# Mutating a minibinder against a DUF4262 domain-containing protein

The target is a DUF4262 domain-containing protein from Alphaproteobacteria.

Target sequence: MTPPGKMREVKQNIDAFGQHLFQVFGDAESDAFAYTVGNAEQGLPELLVIGNFPAHIIGLLLNDLGAKMREDGRPLPLGLVDIGWSVPVKIRMSGPAARDRFTIQASQYFGHDTYGVLQVMLCDPKNRYPGEDGCDPRYDVERP

Starting binder: MSEKIKRIAKLIAESLKEAGENVSVEAILELFEKYGGDLKKVIEELEKKYGKVSELEPILHFFN

Modelled complex:
Amino acid sequence: MTPPGKMREVKQNIDAFGQHLFQVFGDAESDAFAYTVGNAEQGLPELLVIGNFPAHIIGLLLNDLGAKMREDGRPLPLGLVDIGWSVPVKIRMSGPAARDRFTIQASQYFGHDTYGVLQVMLCDPKNRYPGEDGCDPRYDVERP
Amino acid sequence: MSEKIKRIAKLIAESLKEAGENVSVEAILELFEKYGGDLKKVIEELEKKYGKVSELEPILHFFN
């Protein structure tokens, strides 16, 4: 039950919950990342987090943000977004590299790569986001 | 008890449940009350009892 069983699971989760989550482990050379599959069926972008954060926290985050998008029928706004935590997340529009290097299973599931991807970025303990001067290297992840 | 602390307690309980520990949100809120809202001390006590809560360190500032 490798590829066909996985895609059946993806479809089942989209049908039941609105999206499926893929979570990819990191290693010494590459950050972990997680992304959604399913929002593009409603004309919405998929969501991507890059970084070595607790998987269950990222899963809750992406499920909450995905559900909000689907409820609103609109993409998340770009920039700082208040999510009820002590700090906001920062949303950016990703380029083609997000689909080419990260959301691979979304492209496989849809059979195309014309969907959008929003990257959800998390700040360091001093409220600095990826790309900002002085951002803690653990948080200063790539922005595909 | 503040809404921020309640939210944190829910996240901790969910983290422990994923690790196989059935700890109630209420039990975690009691630890927050015991330590006057000090998240670091609550985490330290939970780590002593159950282990594996230290994986939350990178995201603790999201809730303080």

All structures and binding effects here are computed rather than measured, so experiments could tell a different story.

## Step 1: Phe63Gln

Phe63Gln, at the end of the binder's fourth helix, is predicted to weaken binding. Neither version docks reliably, so we cannot assign contacts. Glutamine replaces an aromatic ring with a polar amide, and the lost hydrophobic surface may matter. The starting design remains the incumbent, our best so far.

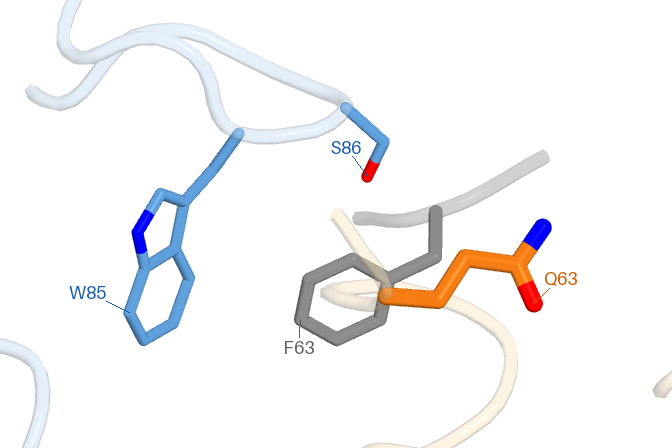
Phe63Gln near target Trp85 and Ser86, with the old side chain gray, the new one orange and target residues blue. Dashes in these pictures mark polar contacts in a single prediction; a bond that most other predictions lack is treated as absent in the text.

## Step 2: Glu55Asp

With Glu55Asp, earlier in the same helix, predicted affinity hardly moves. The side chain shortens but keeps its charge, and the binder's placement stays uncertain. We keep glutamate.

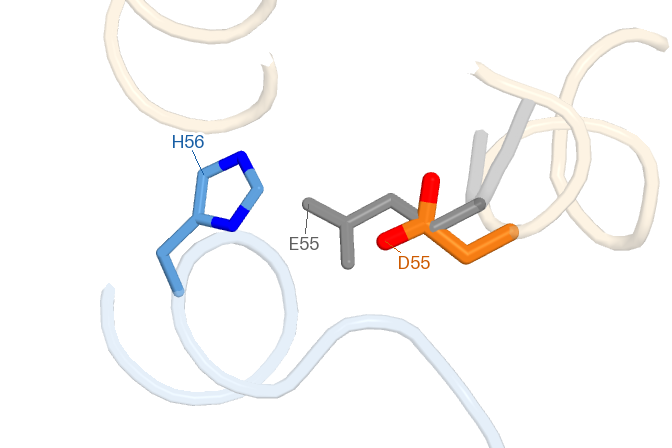
Glu55Asp beside target His56.

## Step 3: Phe63Leu

Phe63Leu lowers computed binding and is dropped. There is still no dependable complex to inspect, but leucine is nonpolar, so hydrophobicity alone seems insufficient. Both substitutions here are consistent with a preference for a large, flat ring.

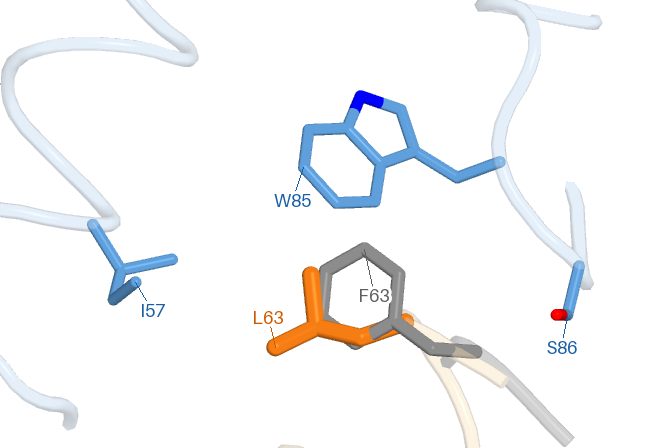
Phe63Leu with target Ile57, Trp85 and Ser86.

## Step 4: Phe62Lys

Next door, Phe62Lys is predicted to be damaging. A flexible, positively charged chain would be a poor substitute if the ring needs to be buried, though the docking is too uncertain to show that. The incumbent stands.

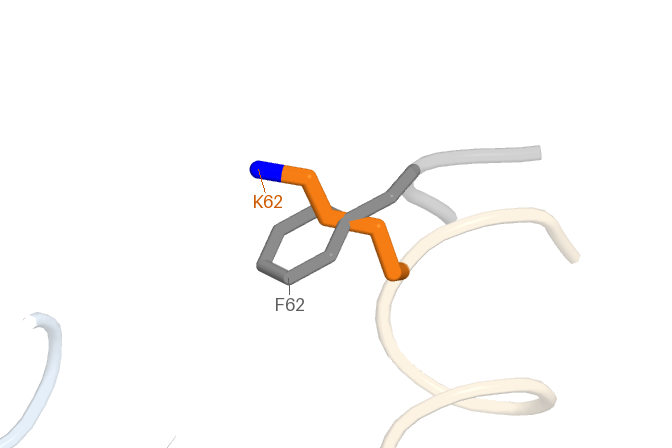
Phe62Lys, with the old binder superimposed on the new pose and no target residue near enough to draw.

## Step 5: Glu18Asp/Phe62His

Predicted affinity falls with Glu18Asp/Phe62His, and neither mutation is kept. One shortens an acid in helix 1, while the other puts a smaller, more polar ring in helix 4. Without a trustworthy pose or separate tests, we cannot divide the blame.

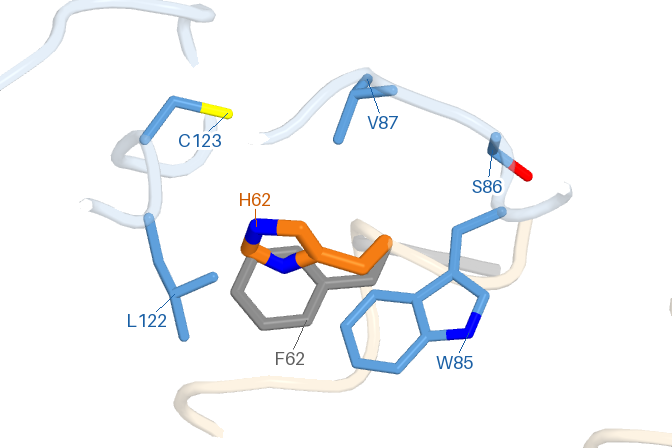
Phe62His among target Trp85, Ser86, Val87, Leu122 and Cys123.

## Step 6: Ile59Met

Ile59Met is predicted to be tolerated, with no clear gain. Helix 4 exchanges a branched hydrophobic side chain for a more flexible one, and the binding mode remains unresolved. Isoleucine stays.

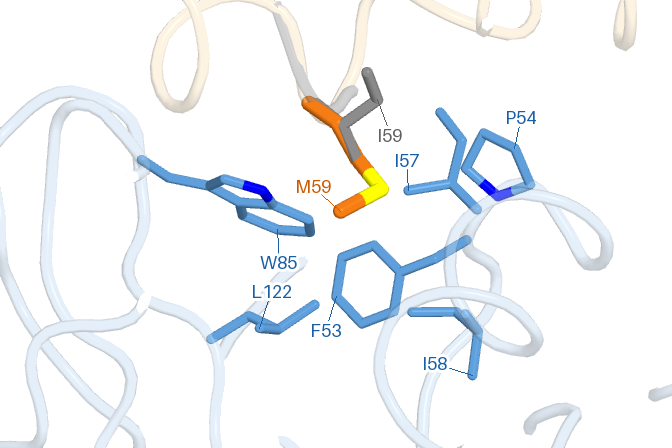
Ile59Met with target Phe53, Pro54, Ile57, Ile58, Trp85 and Leu122.

## Step 7: Phe62Thr

Computed binding goes down with Phe62Thr, so we discard it. Contacts again cannot be trusted. Threonine is small and uncharged, which suggests that losing the ring is costly even when no charge is introduced.

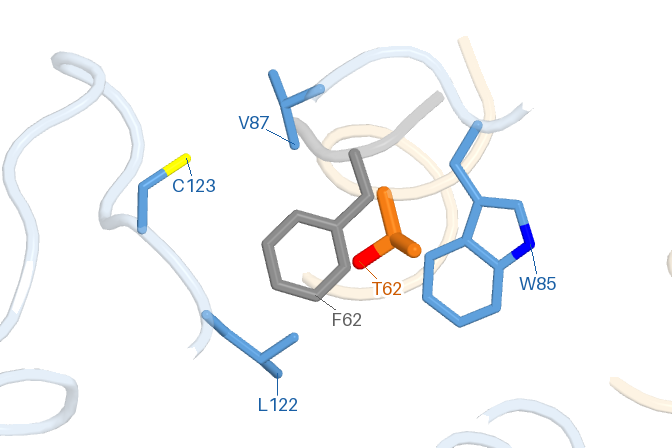
Phe62Thr facing target Trp85, Val87, Leu122 and Cys123.

## Step 8: Glu57Leu

Glu57Leu leaves predicted affinity about where it was. Swapping this helix 4 acid for a hydrophobic residue does not settle the binder onto the target, and the incumbent is unchanged.

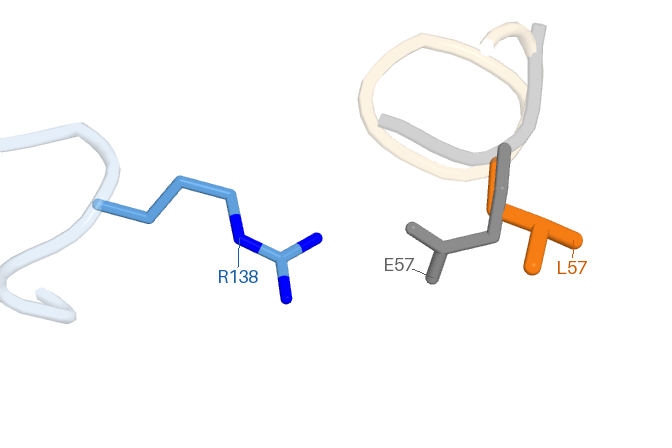
Glu57Leu near target Arg138.

## Step 9: Phe62Glu

Phe62Glu is predicted to weaken binding and is set aside. The pose is still ambiguous, but charges of both signs have now fared worse than phenylalanine, pointing to a need for nonpolar bulk.

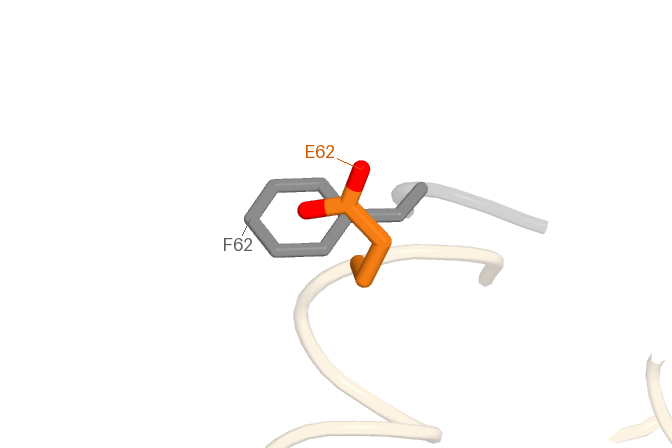
Phe62Glu, with the old binder overlaid on the new pose and no target residue within drawing range.

## Step 10: Lys4Glu

Lys4Glu makes little difference to computed binding. This charge reversal near the start of helix 1 leaves the docking undefined, so it says little about the residue's surroundings. We retain lysine.

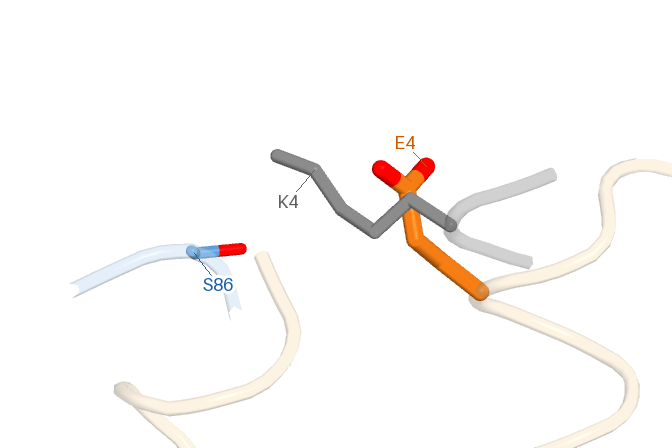
Lys4Glu shown with target Ser86.

## Step 11: Asn64Gln

Asn64Gln is predicted to be neutral. The binder's last residue, just beyond helix 4, keeps its amide and gains a methylene, with no reliable contacts either way. We still hold the starting design.

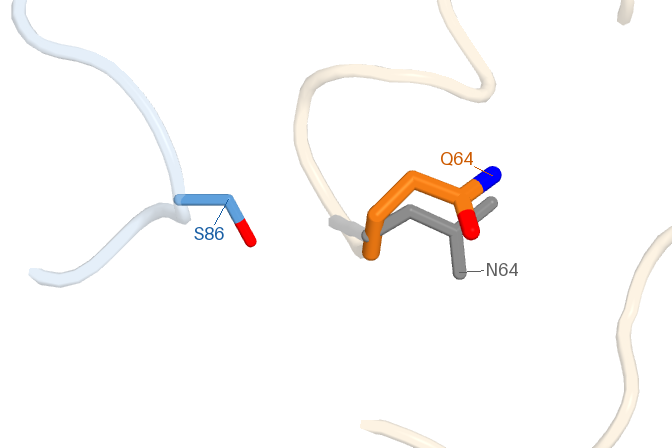
Asn64Gln next to target Ser86.

## Step 12: Glu55Val

With Glu55Val, predicted affinity rises sharply, and this becomes the incumbent. The binder now has an interpretable pose, in which Val55 just grazes Pro54 in a target loop.

So light a touch hardly explains so large an effect. Since aspartate here changed little, I suspect the benefit lies in removing the carboxylate, which would be costly to strip of water against a nonpolar proline. Valine may let the helix settle close.

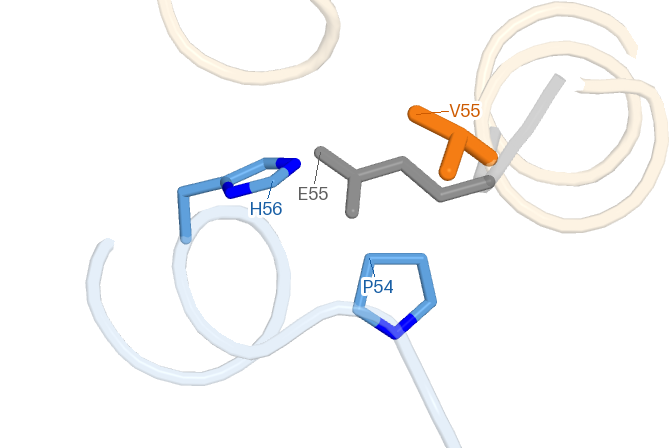
Glu55Val beside target Pro54 and His56.

## Step 13: Pro58Asp

Pro58Asp is predicted to strengthen binding greatly and joins Val55 in the incumbent. The binder's proline rested against target Pro54. Aspartate preserves that contact and adds a salt bridge to target Arg138, while binder Val55 now sits properly against Pro54.

The charge pairing is a likely contributor. Replacing proline also restores a backbone NH within helix 4, which may help its geometry, and this mutation cannot separate the two effects.

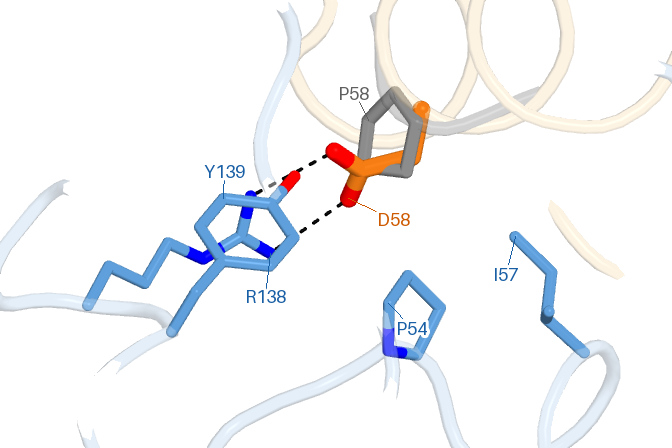
Pro58Asp with target Pro54, Ile57, Arg138 and Tyr139.

## Step 14: Phe62Leu

Phe62Leu reduces predicted affinity, so the incumbent keeps its ring. Phenylalanine nestles among target Ile57, Trp85, Val87 and Leu122. Leucine holds on to Ile57 and Trp85, and its backbone still hydrogen-bonds to target Ser86, but it no longer reaches Val87 or Leu122.

The likely problem is an underfilled hydrophobic pocket. That would also fit the lysine, threonine and glutamate results, and the pair containing histidine, since none of these offers so large a nonpolar face.

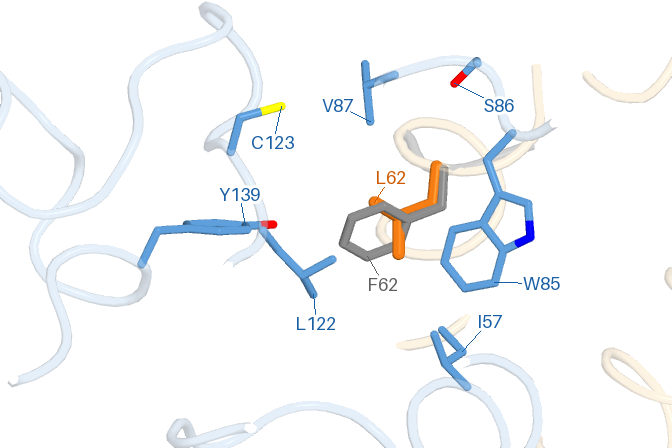
Phe62Leu amid target Ile57, Trp85, Ser86, Val87, Leu122, Cys123 and Tyr139.

## Step 15: Leu11His/Glu14Ser

Computed binding drops steeply with Leu11His/Glu14Ser, both in helix 1, and the pair is rejected. Leu11 lay against target His56 and Ile57, whereas histidine touches only Ile57. Serine keeps the contact that Glu14 made with His56.

The disturbance spreads. Binder Arg7 loses its salt bridge to target Asp64, and binder Phe62 slips away from target Ile57 and Val87. New contacts evidently do not compensate: binder Glu18 hydrogen-bonds to the backbone of target Ala55, binder Asp58 hydrogen-bonds to target Tyr139, and binder His61 meets target Val87. More polar residues may seat helix 1 differently, but neither mutation can be singled out.

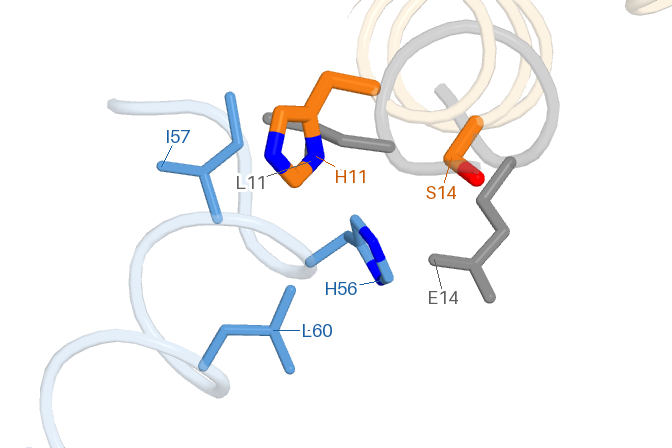
Leu11His/Glu14Ser opposite target His56, Ile57 and Leu60.

## Step 16: Glu14Leu/Glu18Asp

Glu14Leu/Glu18Asp is predicted to be advantageous, and both mutations are carried forward. The partners do not change: binder residue 14 still leans on target His56, and residue 18 still hydrogen-bonds to it.

The contacts alone therefore do not explain the gain. Leucine may give the imidazole a better nonpolar surface, and the shorter aspartate may hold its hydrogen bond with less flexibility. Glu18Asp also appeared in step 5, but never alone, so the credit belongs to the pair.

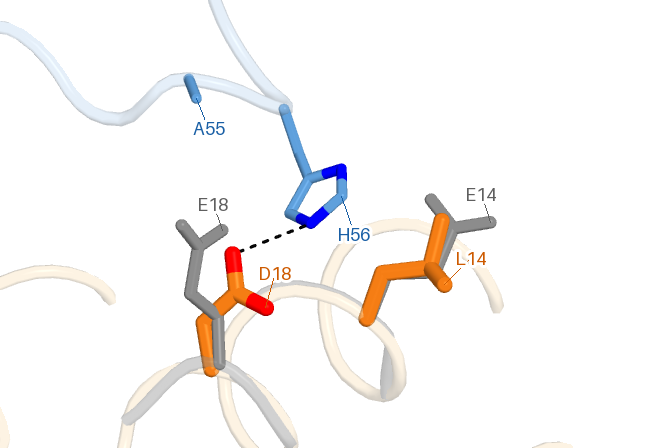
Glu14Leu/Glu18Asp near target Ala55 and His56.

## What this target wants

The best design is the starting binder with Glu14Leu/Glu18Asp/Glu55Val/Pro58Asp. Its predicted affinity is far higher than at the start, and its interface is modelled with confidence.

Final binder: MSEKIKRIAKLIALSLKDAGENVSVEAILELFEKYGGDLKKVIEELEKKYGKVSVLEDILHFFN

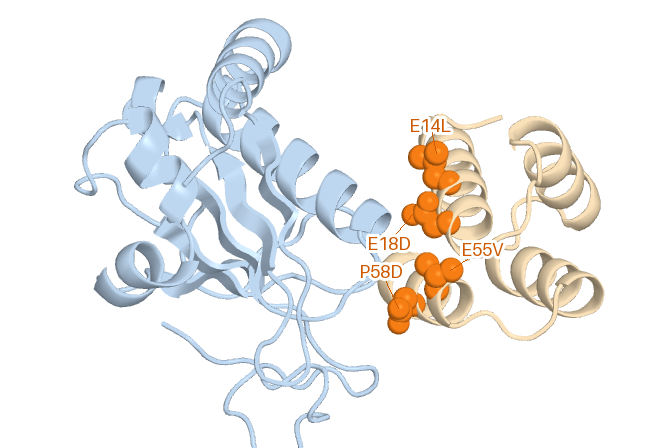
The final complex, with the target pale blue, the binder pale orange and side chains that differ from the start as orange spheres.

The predictions favor a hydrophobic center on helix 4. Binder Phe62 fills the pocket formed by target Ile57, Trp85, Val87 and Leu122, while binder Phe63 lies against target Leu60 and Trp85. Binder Ile59 covers target Ile57, and methionine there was tolerated before the pose was defined. The largest predicted gains come beside target Pro54, from a nonpolar valine at binder position 55 and an aspartate at 58 that pairs with target Arg138.

On helix 1, the favored arrangement is Leu11 against target His56 and Ile57, with Leu14 and the hydrogen-bonding Asp18 together around His56.

Other contacts appear in the model without having been tested directly. Binder Arg7 rests on target Leu60 and pairs with Asp64. Binder His61 hydrogen-bonds to the backbone of target Cys123 and Asp124 and contacts Asp124, Pro125 and Tyr139. The backbone of binder residues 62 to 64 hydrogen-bonds to target Ser86.

The predictions argue against smaller, polar or charged replacements for either phenylalanine, an acid at binder position 55, proline at 58, and histidine at 11 combined with serine at 14.